The surface that the binder covered, on a DUF4942 domain-containing protein from Enterobacteriaceae, was built from helices and their adjoining loops, and it mixed aromatic, aliphatic and charged side chains. The binder was a 112-residue nanobody, with three variable loops (CDR1, CDR2 and CDR3) on a supporting framework.

Target sequence: EDGIRTMLNLLNDRHKYLSERVYGLFKALSPAHKTNKTNGFSERLIIADCISDFWRDSVSVNYRKEDYIDDLRVMLHFFAHKEFITINRTAEMLSAAYRANDCQTGDWMNVDGNLMRVKMFKNGNVHFEIHPDVAWKLNEVLA

Starting nanobody: EVQLVESGGGLVQAGGSLRLSCVASGITIENNILAWYRQPPGNERDWVATILGELTSAADSVKGRFTVSRDNAKNTLYLQMNSLEPEDTATYYCWDYYTKIWGQGTLVTVSS

Predicted structure:
């Protein structure tokens, strides 16, 4: 009874934390991984241990990180004036990119309608490049 | 239980205005991501506009004519629709990102 009520309250409180989760993720990632290269995508985010497993034609994503990456992708769609109801989970997005690259790592792949590029590494790291104008607008939300 | 209830739809002549409301219960809309979608008769559901905090984003087809806003004290999301065109005829839905819950919809009919 009380456990069920407490769980429902926690589920409701989950919505109060979107901005805090996005804020925490961006703050933790932005200063440590920012590069100022001018090759069309100047904001680089490196997520260590992002891929938990490589399979024949798919990848699994670290469950502790996937929701944050999904939230980041939603924010990117928001600032690009794109709808986001049909955004798949990050594991499915990365798996599609993996298959599109003949199940190989090490190459930049355009994803999410070119809102980002991703580069997967066999050690499980993933580099994300996002358009600097979109990254700048994310900073305005975080202010 | 989470609910979103739209209202304010109706028949309006081209060039007119309407304001739609979406009252939320079971969730707090402050600092949440909420959106308006619409489904024209016989067509797929299309994105209209999204609000995040004080920031908004809108589809090109409604940019400059429709404004999304919210009243946190009333836990209510609004869509102000101006310069309505017959192509805006649709059932309008509000949607919550976190719960993935839709409202029941409110019908807007724009006559020429």
């Amino acid at each position: 009874e009380d456990g069920i009520r407490t769980m429902l309250n926690l589920l409701n409180d989950r919505h109060k934390y979107l901005s805090e989760r996005v804020y925490g993720l961006f703050k933790a990632l932005s200063p440590a991984h920012k590069t100022n290269k001018t090759n069309g995508f100047s904001e680089r985010l490196i997520i260590a241990d992002c891929i938990s497993d490589f399979w024949r034609d798919s990848v699994s994503v670290n469950y502790r990180k996937e929701d944050y990456i999904d939230d980041l992708r939603v924010m990117l769609h928001f600032f690009a004036h794109k709808e986001f109801i049909t955004i798949n989970r990050t594991a499915e997005m990365l798996s599609a990119a993996y298959r599109a690259n003949d199940c190989q790592t090490g190459d930049w792949m355009n994803v999410d309608g070119n809102l980002m590029r991703v580069k997967m590494f066999k050690n499980g790291n993933v580099h994300f490049e996002i358009h600097p104008d979109v990254a700048w607008k994310l900073n305005e939300v975080l202010a | 239980e989470v609910q979103l209830v739209e209202s304010g739809g109706g028949l309006v002549q081209a060039g007119g205005s309407l304001r739609l409301s979406c009252v939320a219960s079971g969730i707090t809309i402050e600092n949440n991501i909420l959106a308006w979608y619409r489904q024209p008769p016989g067509n797929e559901r299309d994105w209209v506009a999204t609000i995040l905090g004080e920031l908004t984003s809108a589809a090109d087809s409604v940019k400059g004519r429709f404004t999304v806003s919210r009243d946190n004290a009333k836990n209510t999301l609004y869509l102000q629709m101006n310069s309505l065109e017959p192509e805006d005829t649709a059932t309008y839905y509000c949607w919550d990102y976190y719960t993935k819950i839709w409202g029941q919809g409110t019908l807007v009919t724009v006559s020429s």

Residues are numbered sequentially along each chain, without an antibody numbering scheme. All structures and binding effects described here were computed, and none was measured. Every mutation was made in the nanobody, and each variant was built on, and compared with, the incumbent, the best design up to that point. The starting design, which the modelling could not place reliably on the target, was the first incumbent.

When T28V in CDR1 was tested, it came out level with the incumbent in predicted binding. Replacing a hydroxyl with a methyl group kept the shape of the side chain while making it nonpolar. Neither version had a dependable binding geometry, so no contacts could be compared, and the starting design stayed.

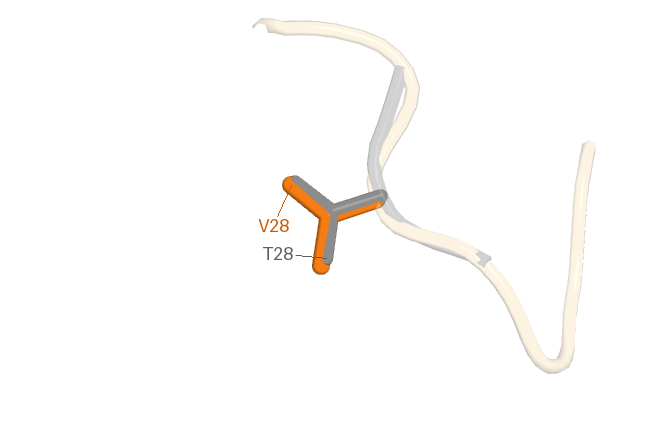
T28V, with the old binder laid onto the new pose and no target residue close enough to draw; close-ups show old side chains in gray, new ones in orange and target residues in blue. In every panel, a dashed line is a polar contact in that particular model; some don't hold up in repeat predictions, and the text doesn't count them.

The variant combining L52T and A58L in CDR2 with Y98F in CDR3 seemed, by prediction, to bind less strongly than the incumbent. Its position on the target remained uncertain, so contacts offered no explanation, and the loss could not be assigned to any one mutation. All three were dropped.

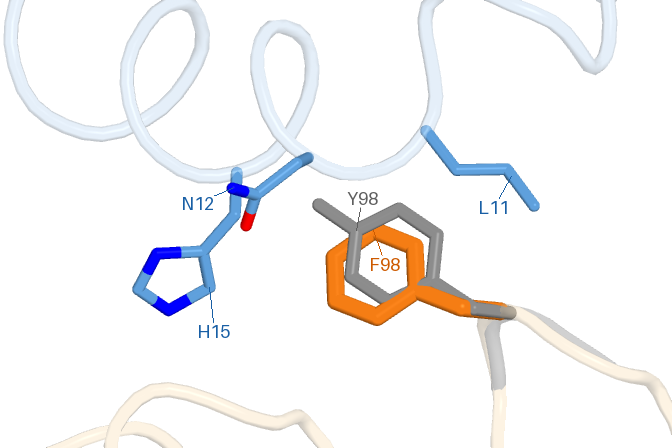
Y98F near target L11, N12 and H15, with the old binder laid onto the new pose.

As for Y97V in CDR3, the nanobody ended up with worse predicted binding. Valine removed both an aromatic ring and a hydroxyl able to form hydrogen bonds. Either might have mattered, but with neither version reliably placed, the cause remained open. Tyrosine was kept.

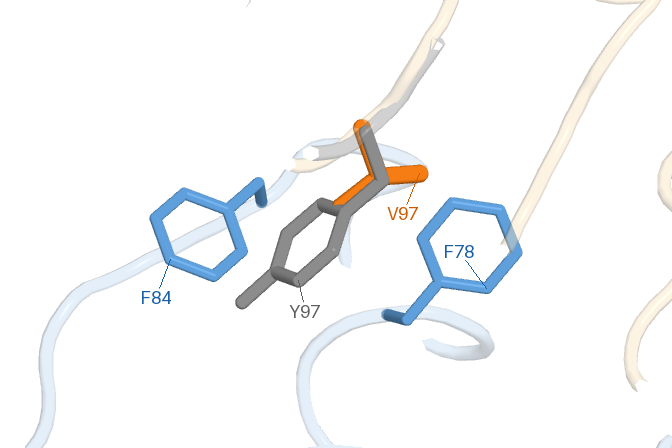
Y97V near target F78 and F84, with the old binder laid onto the new pose.

As a result of T50L and S57F in CDR2, together with Y97D in CDR3, predicted affinity was lost. Two small polar residues had become larger and hydrophobic, while an aromatic one had become a short acid. Again no trustworthy interface emerged to separate their effects, and the variant was discarded.

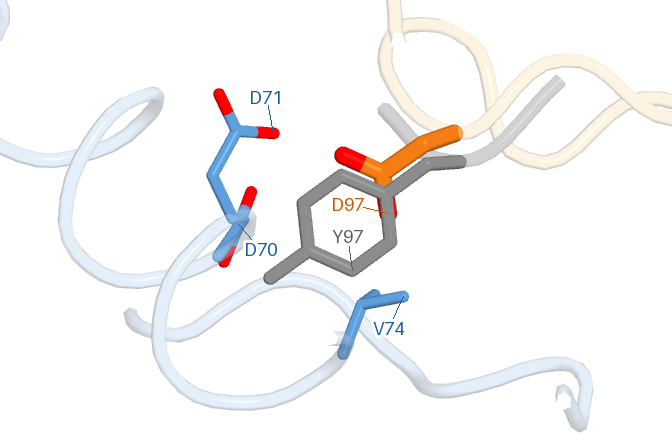
Y97D near target D70, D71 and V74, with the old binder laid onto the new pose.

When L55E in CDR2 was tested, it came out far ahead of the incumbent in predicted binding. The design now had a well-defined place on the target. E55 lay against target F78 and F79 and formed a salt bridge with target K137, although it also came near the like charge of target E140.

Glutamate has a short hydrocarbon stem that can rest on aromatic rings and a charged tip that can pair with lysine. Leucine offers only nonpolar contact, so the charge pair plausibly helped to fix one orientation. This variant became the incumbent.

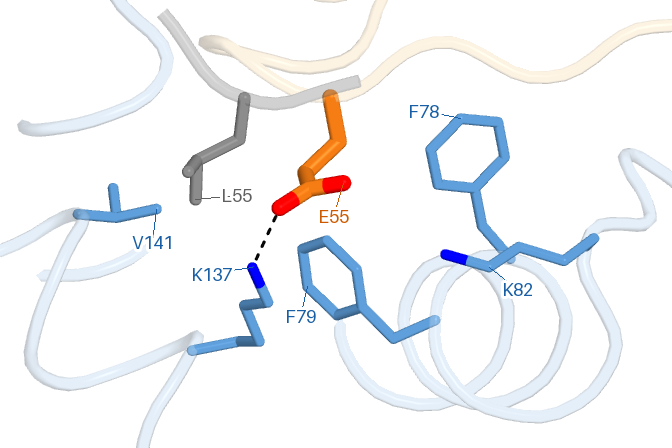
L55E with target F78, F79, K82, K137 and V141.

The variant carrying G53L and S57G in CDR2 and Y98F in CDR3 appeared, in the calculation, to bind more strongly than the incumbent. G53 had only grazed target L18, whereas L53 nestled against target L18, F79 and V141, a hydrophobic group well suited to leucine. S57 had rested on target F78 and K82 and hydrogen-bonded to the backbone of the latter; glycine gave up that bond and most of the contact. F98 kept the tyrosine's contacts with target L18 and R21 and extended them to K16 and Y17.

Elsewhere, the nanobody's E55 gained a salt bridge with target K82 and was no longer close to target E140, while its I33 lost touch with target L18. Broader packing and a better charge environment may have outweighed the losses, but no single mutation could be credited. All three were carried forward.

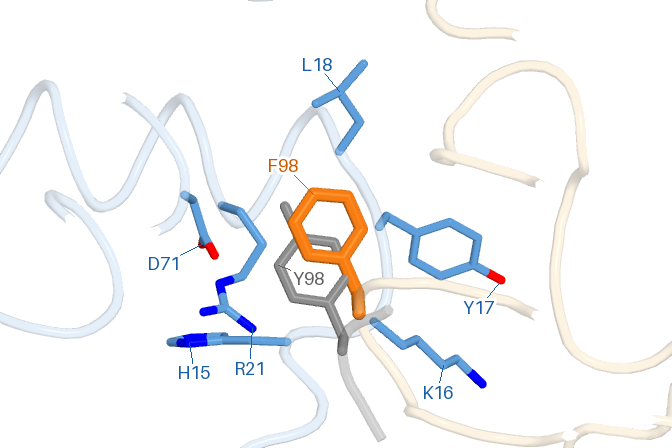
Y98F with target H15, K16, Y17, L18, R21 and D71.

As for G26S in CDR1, the nanobody was predicted to bind about as well as before. The backbone of G26 had made a hydrogen bond to target K16, while serine merely brushed target Y17. That bond apparently contributed little, and the incumbent stood.

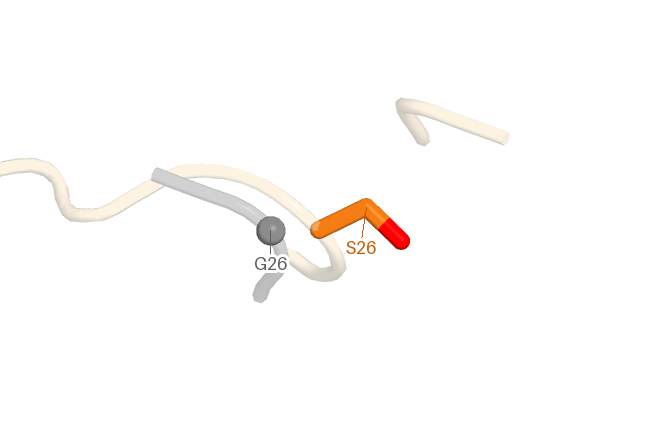
G26S, with no target residue close enough to be drawn.

As a result of T50S in CDR2, computed affinity fell. Serine still touched target F78 and F84, as threonine had, but lacked its methyl group. The nanobody's A35 lost contact with target F84, although its E55 picked up contact with target F78. The methyl probably helped to fill the space beside these rings, a matter of snugness more than of which residues touched. Threonine was retained.

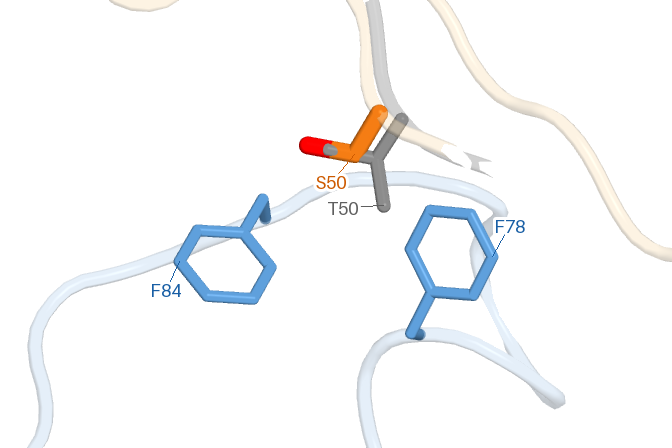
T50S with target F78 and F84.

When L52I in CDR2 was tested, its predicted binding came out level with the incumbent's. Both isomers lay against target F78 and F79, but isoleucine, which branches closer to the backbone, exchanged contacts with target L18 and M75 for one with F84. This hydrophobic patch seemed to accommodate either shape, and leucine stayed.

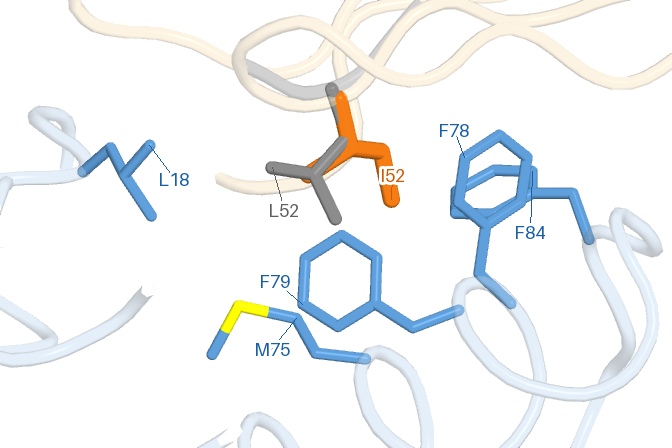
L52I with target L18, M75, F78, F79 and F84.

The variant with I27V and N32K in CDR1 and Y97F in CDR3 seemed, in the model, to bind far less strongly than the incumbent. I27 and N32 had made only glancing contacts around target K16 and Y17; V27 kept no lasting contact, and K32 just reached target L18. F97 preserved the tyrosine's packing against target D71, V74 and F84 and added M75, but without a hydroxyl it could not hydrogen-bond to D71.

The whole nanobody also shifted. Its N31 lost a backbone hydrogen bond with target L18, and its L52 left target L18 and M75. New contacts from nanobody I33, L53 and F98, to target M75, E140 and V22 respectively, evidently did not compensate. The missing hydroxyl was a plausible cause, though the CDR1 mutations could also have contributed. The variant was rejected.

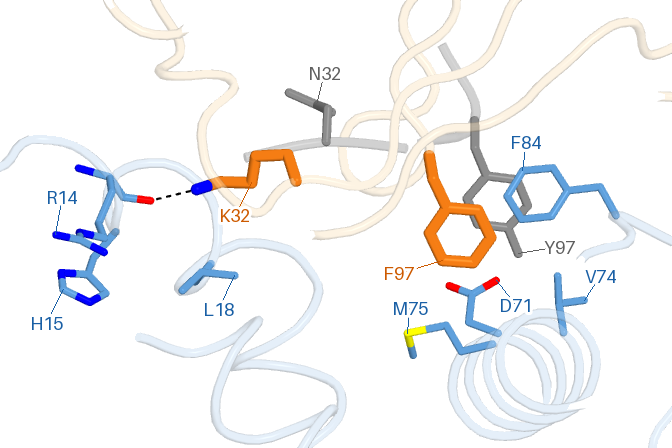
Y97F and N32K with target R14, H15, L18, D71, V74, M75 and F84.

As for F98W in CDR3, the nanobody ended up with far worse predicted binding. Tryptophan kept the contacts with target Y17, L18 and R21 and reached D71, but lost K16, and the nanobody's A35 came away from target F84. These modest changes did not fully explain so large a drop. The double ring may have been too bulky to sit there without disturbing its neighbours, and phenylalanine remained.

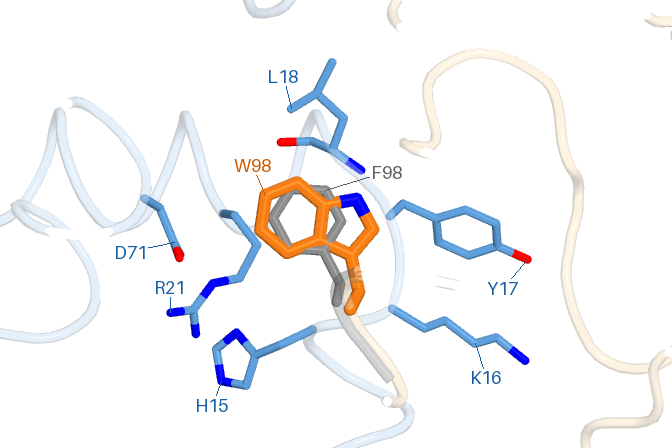
F98W with target H15, K16, Y17, L18, R21 and D71.

As a result of T99N in CDR3, predicted affinity was gained. Threonine had simply leaned on target K16; asparagine kept that contact and added a hydrogen bond to its backbone. The amide extends farther than threonine's hydroxyl, which probably brought the target's main chain within reach. Contacts also appeared between framework V2 and target H15, and between nanobody I33 and target M75. This variant became the incumbent.

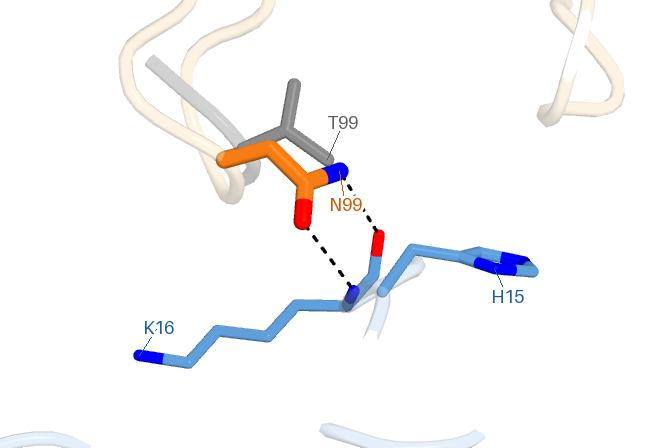
T99N with target H15 and K16.

When N31Q in CDR1 was tested, it came out level with the incumbent in computed binding. Both residues rested on target Y17, made a backbone-to-backbone hydrogen bond with target L18, and hydrogen-bonded to target S19, including its main chain. Glutamine preserved the amide, and its extra length seemed to be tolerated without benefit. Asparagine was kept.

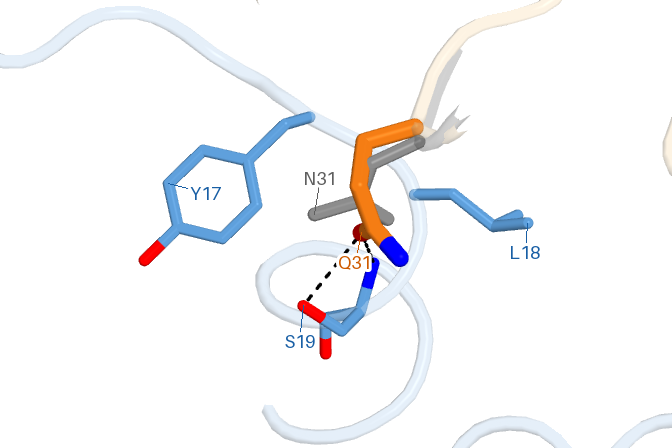
N31Q with target Y17, L18 and S19.

The variant combining G26K in CDR1, T56I in CDR2 and Y97R in CDR3 appeared, by prediction, to bind far less strongly than the incumbent, and it could no longer be placed reliably. G26 had only skimmed target H15, and T56 target F78 and K82, whereas Y97 had hydrogen-bonded to target D71 and lain against D71, V74 and F84. Position 97 was therefore the likeliest source of the loss, even though arginine can in principle pair with aspartate. The mutations were not separated, and none was kept.

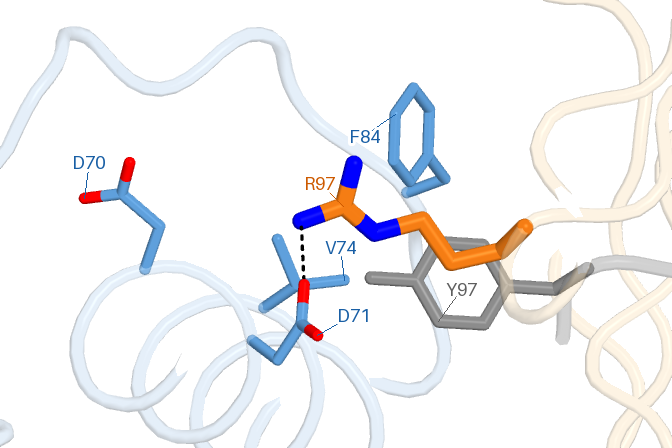
Y97R with target D70, D71, V74 and F84.

As for G26S and N31Q in CDR1 combined with E54D in CDR2, the nanobody was expected to bind about as well as before. Position 26 still only grazed target H15, Q31 reproduced the contacts of asparagine, and neither acid at position 54 engaged the target consistently. With the interface essentially unchanged, the incumbent stood.

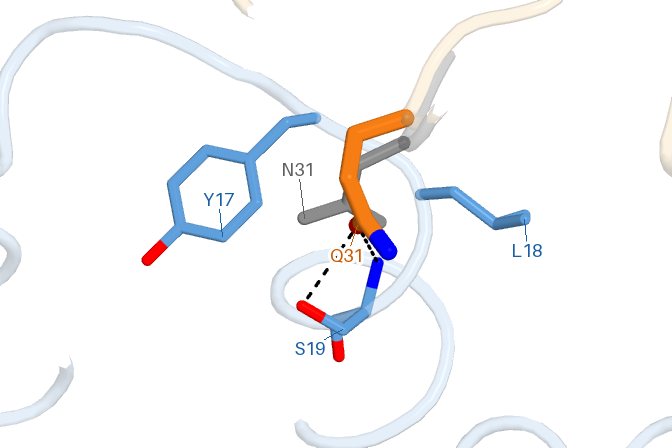
N31Q with target Y17, L18 and S19.

The best design overall was thus the one carrying G53L, L55E, S57G, Y98F and T99N. It had a confidently modelled interface and was predicted to bind far better than the starting nanobody.

Final nanobody: EVQLVESGGGLVQAGGSLRLSCVASGITIENNILAWYRQPPGNERDWVATILLEETGAADSVKGRFTVSRDNAKNTLYLQMNSLEPEDTATYYCWDYFNKIWGQGTLVTVSS

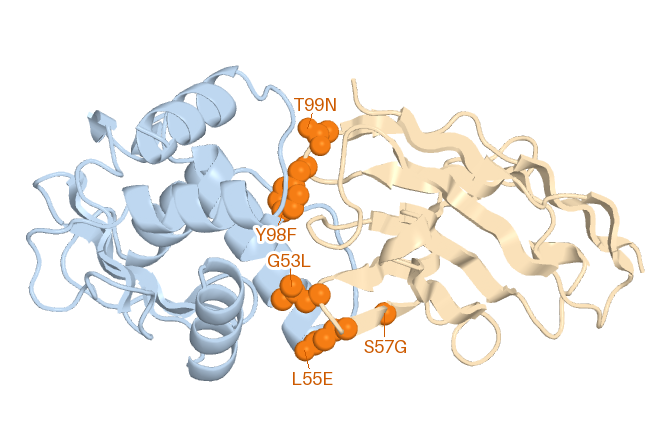
The whole final complex, with the target in pale blue, the nanobody in pale orange and the side chains that differ from the start as orange spheres.

For this target, the predictions favored a hydrophobic centre held in register by specific polar contacts. Target L18, M75, F78, F79 and V141 were covered chiefly by leucine or isoleucine at nanobody position 52 and leucine at 53. Target F84 was surrounded by nanobody I33, A35, W47, T50, W95 and Y97, with threonine preferred to serine at 50. Glutamate at 55, within reach of target K82 and K137, gave the clearest single gain.

The target's segment from K16 to R21 favored an amide at nanobody position 31, phenylalanine rather than tryptophan at 98, and asparagine at 99 to bond with its backbone. Tyrosine at 97 supplied both packing and a hydrogen bond to target D71; every variant that replaced it fared worse, although only valine was tried alone. Conservative changes at 26, 28 and 54 made little difference. The predictions argued against trimming position 50, enlarging position 98, or giving up the tyrosine at 97 or the charge at 55.